Changing a nanobody against archaeal ribosomal protein uL29

The target is the archaeal large ribosomal subunit protein uL29: MAKSTAELRGLSVPELEGRLVEIKSDLARERALIASGTRAEKPSKIRGMRRMVARILTIISNKKAGVKVLK

The starting nanobody, numbered sequentially along its chain, is: QVKLEESGGGLVQAGGSLRLSCAASERLSDNQTVAWFRQAPGAEREFVAVITLRVGLTYYADSVKGRFTISRDNAKVTVYLQMNNLKREDTAVYFCAVWVRRYIRLSPEHYDYWGQGTQVTVSS

Computed backbone of the complex, before any changes:
């Protein structure tokens, strides 16, 4: 967890924005499969993806505000 | 291990166009990302363009936006760089590279496999 957050903080804004696109695509695909009945819902997987999106958005916000990465 | 071969380089007049190809020795995975980098004499390798293979997300260096287009074929064996309105500052050896992660990455040191490069020379 701490290693994953430190890795994200080392990415540039374009790299972080690209990662958001990929994860949001994963989330949309997972929800479509569940809605079609092709895949059983795994709430922990969905929660994990949403948590990652939120973490990345916070890091992007801090970088755009000019706040230096703390830690 | 995938092997990469660039082609399509050459001598072209300013304002002209070239299309570079990066042929992979085997089909590339959806979990991979392909980028083009370039290196002028005496300079460090610089990022040009990148495409993710699952979503098809692209990103370009500011110096080439609107002039260059990265794309891939449906078989994911070849990645292209269409270069339009070429300028003298575009003169460089162009390399394609593959990263075994599905995300955008702009730094060359993270890419795992590299082609040998193809020379692009833009004359006045």
């Amino acid at each position: 967890m701490a290693k994953s957050t430190a890795e994200l903080r080392g990415l540039s804004v374009p790299e972080l924005e690209g990662r958001l696109v990929e994860i949001k695509s994963d989330l949309a695909r997972e929800r479509a499969l569940i809605a079609s009945g092709t895949r059983a819902e795994k709430p922990s997987k969905i929660r994990g993806m949403r948590r990652m999106v939120a973490r990345i958005l916070t890091i992007i916000s801090n970088k755009k505000a000019g706040v230096k990465v703390l830690k | 291990q995938v092997k990469l071969e660039e082609s399509g380089g050459g001598l072209v007049q300013a304002g002209g166009s070239l299309r570079l190809s990066c042929a992979a020795s085997e089909r590339l995975s959806d979990n991979q990302t392909v980028a083009w980098f370039r290196q002028a004499p005496g300079a460090e390798r610089e990022f040009v363009a990148v495409i993710t293979l699952r979503v098809g997300l692209t990103y370009y260096a500011d110096s080439v936006k609107g002039r260059f287009t990265i794309s891939r074929d449906n078989a994911k064996v070849t990645v292209y760089l269409q270069m339009n309105n070429l300028k003298r500052e575009d003169t460089a050896v162009y390399f394609c590279a593959v990263w075994v992660r599905r995300y955008i990455r702009l730094s060359p040191e993270h890419y795992d496999y590299w082609g040998q490069g193809t020379q692009v020379t833009v004359s006045s």

All structures and binding effects here are computed predictions, not measurements.

Round 1 puts phenylalanine in place of Tyr103 and valine in place of Ile104 in the binder's CDR3. Tyr103 rests against target Arg19 and Glu22, and Ile104 against target Glu15 and Gly18. Predicted affinity holds steady, so the starting design remains the baseline. Both replacements keep those contacts, suggesting that the lost hydroxyl and methyl groups matter little.

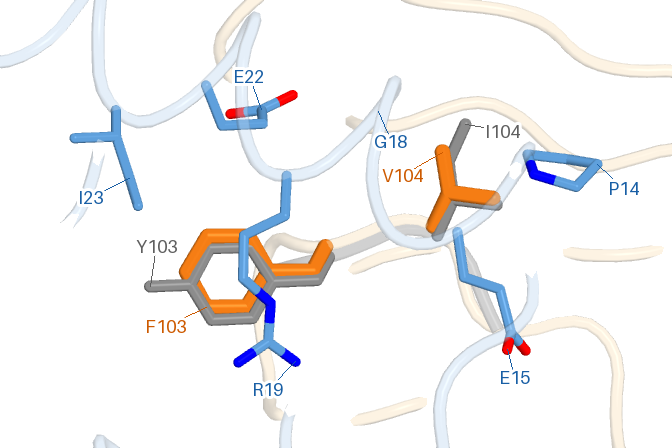
Phenylalanine at 103 and valine at 104 (orange, old side chains gray) with target Glu15, Gly18, Arg19 and Glu22 (blue). In every panel, a dashed line is a polar contact in that particular model; some don't hold up in repeat predictions, and the text doesn't count them.

Round 2 tries phenylalanine in place of Trp99, a CDR3 residue that grazes target Arg19. The predicted effect is neutral. The smaller ring makes no lasting target contact, and binder Arg102 gains packing against target Glu22 without evident benefit.

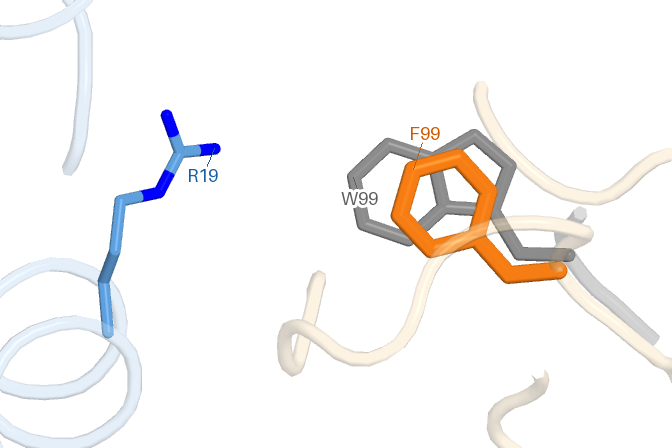
Phenylalanine in place of Trp99, with target Arg19.

Round 3 changes CDR2, with lysine in place of Arg54 and asparagine in place of Tyr59. The arginine forms salt bridges with target Glu22 and Asp26, close to target Arg29, while the tyrosine leans on target Pro14. Predicted affinity decreases. Lysine bridges only to Asp26 and asparagine hardly reaches Pro14, and either loss could be responsible.

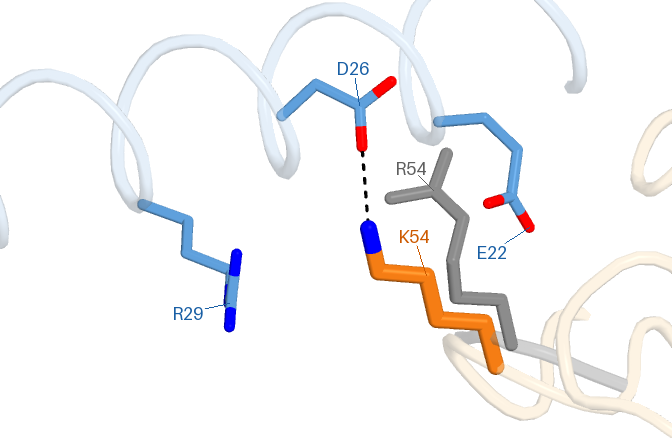
Lysine in place of Arg54, with target Glu22, Asp26 and Arg29.

Round 4 has asparagine in place of Val55 in CDR2 and histidine in place of Tyr103. Both original residues touch target Glu22, and the tyrosine also meets target Arg19. The predicted effect is strongly negative. No reliable bound arrangement emerges, so disrupted packing around Glu22 is only a guess.

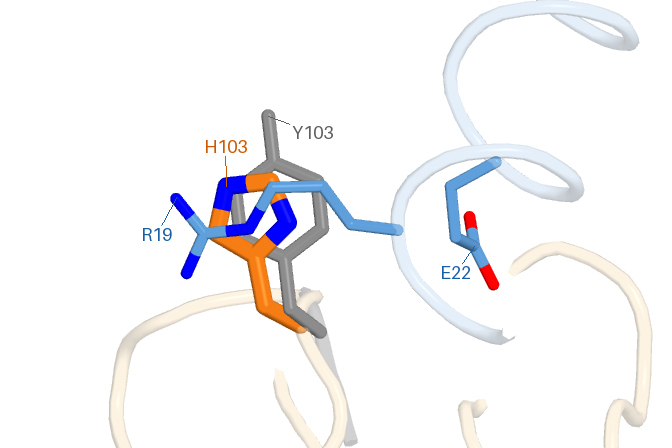
Histidine in place of Tyr103, overlaid on the earlier pose, with target Arg19 and Glu22.

Round 5 combines threonine in place of Tyr59, which contacts target Pro14, with phenylalanine in place of Tyr103, which contacts target Arg19 and Glu22. Predicted affinity decreases. Phenylalanine keeps its contacts, as in round 1, so the likelier cause is the short threonine, which only brushes the proline.

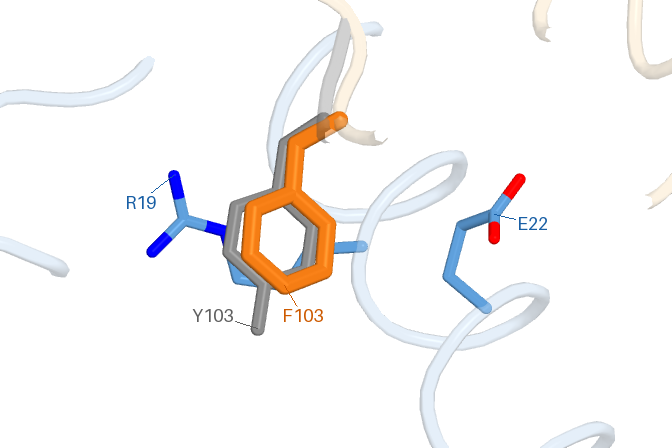
Phenylalanine in place of Tyr103, with target Arg19 and Glu22.

Round 6 puts serine in place of Thr52 and histidine in place of Leu57, both in CDR2. The threonine hydrogen-bonds to and presses against target Glu22, and the leucine covers target Gly18 and Val21. Predicted affinity increases, making this the baseline. Serine keeps the hydrogen bond, histidine covers the same pair, and binder Arg102 now packs against Glu22. A flat ring may suit the helix surface that glycine leaves open, though this round cannot separate the changes.

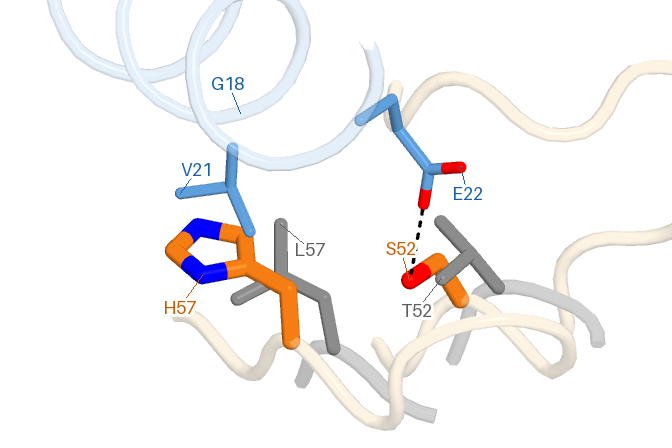
Serine at 52 and histidine at 57, with target Gly18, Val21 and Glu22.

Round 7 tries serine in place of Gln32, a CDR1 residue with no persistent target contact. Predicted affinity is essentially unchanged. Serine makes none either, which probably explains the indifference.

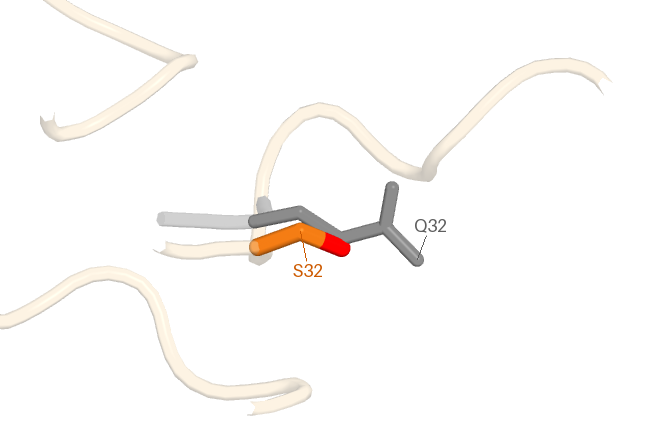
Serine in place of Gln32, with no target residue near enough to draw.

Round 8 uses valine in place of Tyr59, next to target Pro14, and leucine in place of Arg102, which salt-bridges to target Glu22 and Asp26. The predicted effect is negative. Valine still meets Pro14, but leucine only skims Glu22, and binder His57 loses target Gly18. Removing a positive charge from this acidic patch is a plausible cause, although valine may contribute.

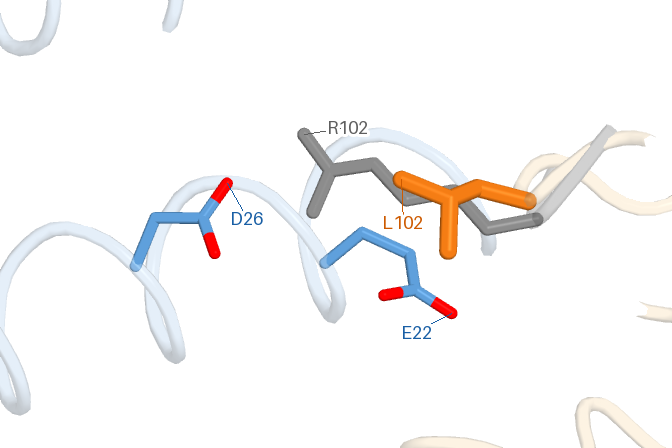
Leucine in place of Arg102, with target Glu22 and Asp26.

Round 9 puts lysine in place of Ile104, which lies against target Glu15 and Gly18. Predicted affinity decreases sharply. The complex cannot be modelled with confidence, but since valine was tolerated, the site may need a compact, nonpolar side chain.

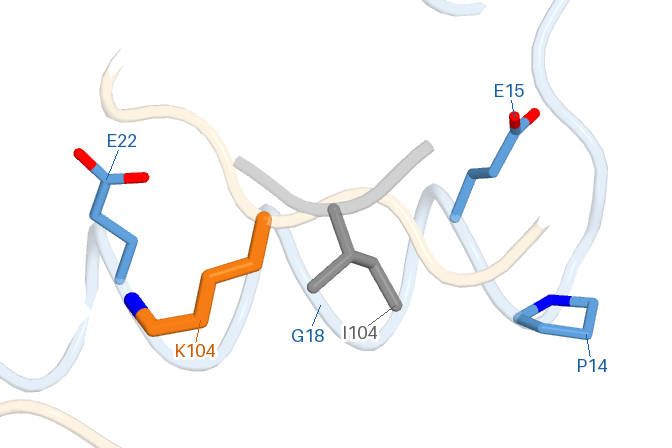
Lysine in place of Ile104, with target Pro14, Glu15, Gly18 and Glu22.

Round 10 pairs tyrosine in place of Arg54 with alanine in place of Leu106. In this baseline the arginine bridges to target Asp26, while the CDR3 leucine sits on target Pro14 and Glu15 and hydrogen-bonds to the latter through its backbone. The result is a large decrease in predicted affinity. With no dependable pose, contacts cannot say which change is responsible.

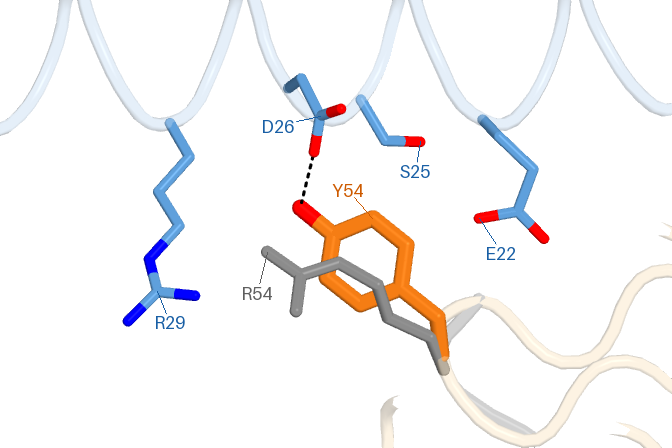
Tyrosine in place of Arg54, with target Glu22, Ser25, Asp26 and Arg29.

Round 11 has threonine in place of Ser52, which hydrogen-bonds to target Glu22, and valine in place of Ile104, beside target Glu15 and Gly18. Predicted affinity stays about level, and the baseline stands. Those contacts persist and threonine adds packing on Glu22, though binder His57 loses Gly18. Either small hydroxyl residue seems acceptable at 52, pointing to histidine as the likelier contributor in round 6.

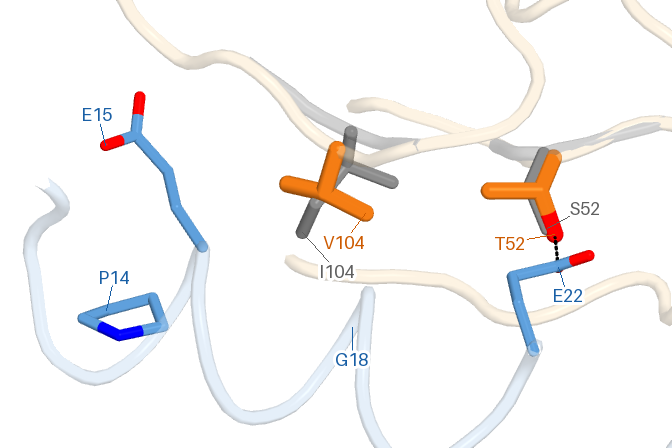
Threonine at 52 and valine at 104, with target Glu15, Gly18 and Glu22.

Round 12 puts serine in place of Gln32, which sits clear of the target, and tyrosine in place of Arg54, which pairs with target Asp26 near target Arg29. The predicted effect is positive, and both changes enter the baseline. Tyrosine packs against target Glu22 and Asp26 and hydrogen-bonds to Asp26 and Arg29, although binder Arg105 lets go of target Glu15. Serine alone was neutral, so tyrosine probably drives the gain, perhaps by adding packing and removing repulsion between the arginines. That also implicates the alanine at 106 in round 10.

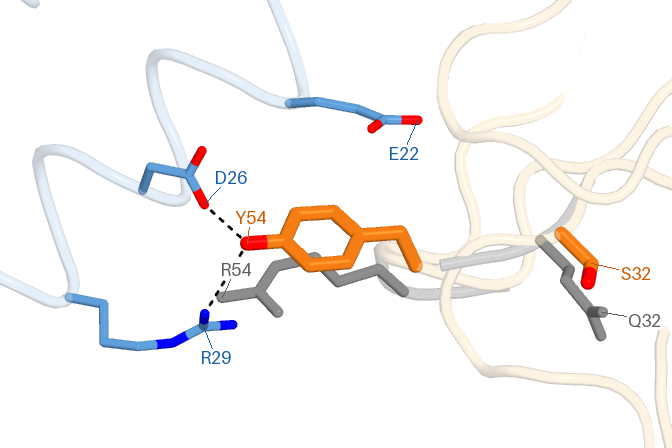
Serine at 32 and tyrosine at 54, with target Glu22, Asp26 and Arg29.

Round 13 tries isoleucine in place of Tyr59, on target Pro14, and glutamine in place of Tyr103, on target Arg19 and Glu22. Predicted affinity decreases. Isoleucine retains Pro14, but glutamine keeps only Arg19. Binder Ser52 and Val55 also lose Glu22, and binder His57 loses target Gly18, so one or both rings may help seat CDR2.

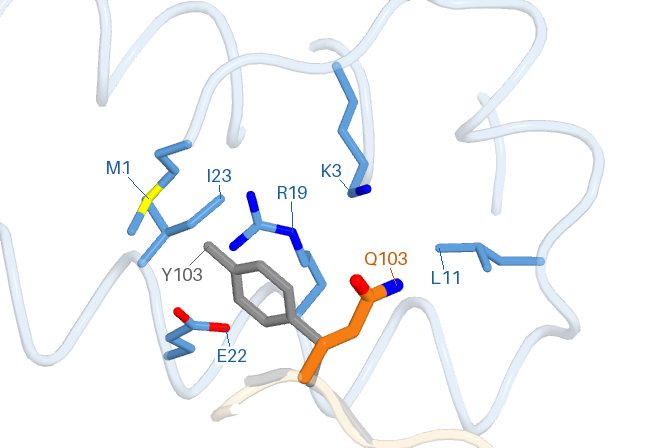
Glutamine in place of Tyr103, with target residues including Arg19, Glu22 and Ile23.

Round 14 puts leucine in place of Trp99, which by now has no stable target contact. Predicted affinity increases, and the baseline takes on the change. Leucine has no such contact either, but binder Arg101 gains a salt bridge to target Glu7, and binder Arg105 recovers its packing and salt bridge with target Glu15. The effect looks indirect, perhaps through the shape of CDR3. Phenylalanine was neutral on an earlier baseline, so shrinking the residue may not be enough.

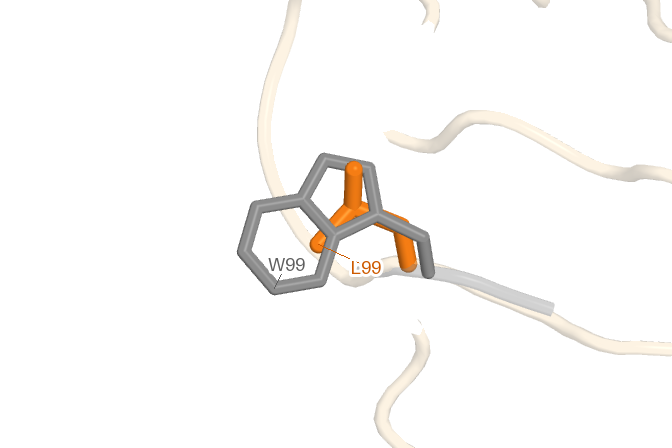
Leucine in place of Trp99, with no target residue near enough to draw.

Round 15 uses lysine in place of His57, over target Gly18 and Val21, and phenylalanine in place of Tyr59, against target Pro14. The predicted effect is strongly negative. Lysine keeps only Val21, while phenylalanine spreads across target Pro14, Glu17 and Gly18. Binder Arg101 loses its bridge to target Glu7, and binder Arg105 its packing on target Glu15. The interface may have shifted, but neither change can be singled out.

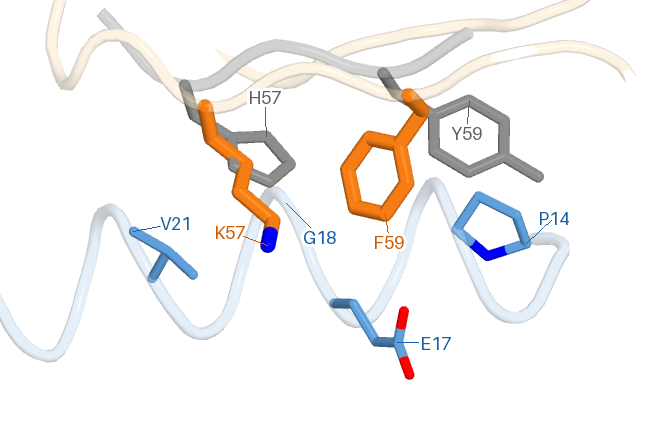
Lysine at 57 and phenylalanine at 59, with target Pro14, Glu17, Gly18 and Val21.

Round 16 puts glutamate in place of Tyr103, which lies on target Arg19 and Glu22 and makes a backbone hydrogen bond to Glu22. Predicted affinity decreases steeply. Glutamate pairs with target Lys3 instead, while binder Tyr54 loses its packing and binder Arg101 its salt bridge. Losing the ring and bringing an acid near Glu22 probably outweigh the new ion pair.

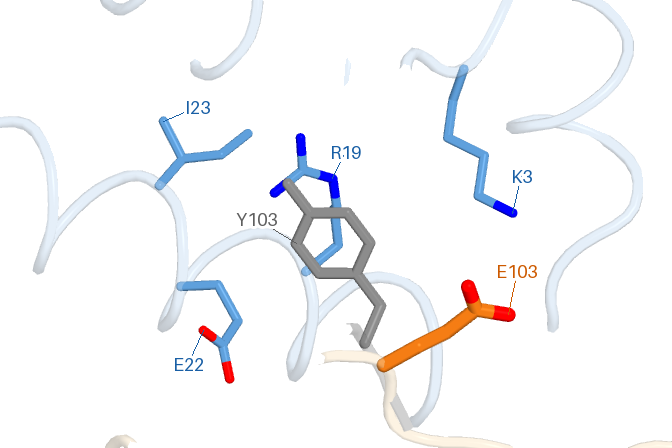
Glutamate in place of Tyr103, with target Lys3, Arg19, Glu22 and Ile23.

The best design overall comes from round 14 and carries Ser32, Ser52, Tyr54, His57 and Leu99, with predicted affinity far above the start: QVKLEESGGGLVQAGGSLRLSCAASERLSDNSTVAWFRQAPGAEREFVAVISLYVGHTYYADSVKGRFTISRDNAKVTVYLQMNNLKREDTAVYFCAVLVRRYIRLSPEHYDYWGQGTQVTVSS

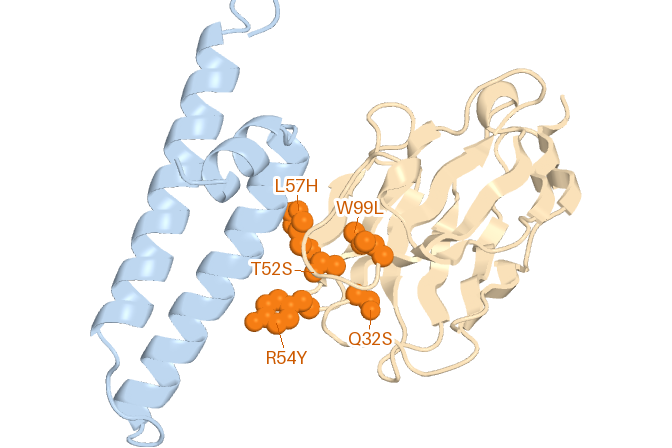
The final complex, with the target pale blue, the binder pale orange and changed side chains as orange spheres.

The predictions favor a binder that covers the target from Pro14 to Asp26, with CDR2 and CDR3 meeting around target Glu22. In the binder's CDR2, that means a small hydroxyl residue at 52, tyrosine at 54, valine retained at 55, histidine at 57 over target Gly18 and Val21, and tyrosine at 59 on target Pro14. Every replacement at 59 accompanies lower predicted affinity, though none is tested alone.

In CDR3, they favor arginines at 101, 102 and 105 facing the target's acids, tyrosine or phenylalanine at 103, isoleucine or valine at 104, and leucine at 106, with leucine at 99 apparently helping indirectly. They argue against an acid at 103 or lysine at 104 and, less certainly, against removing the charge at 102 or trimming the side chain at 106.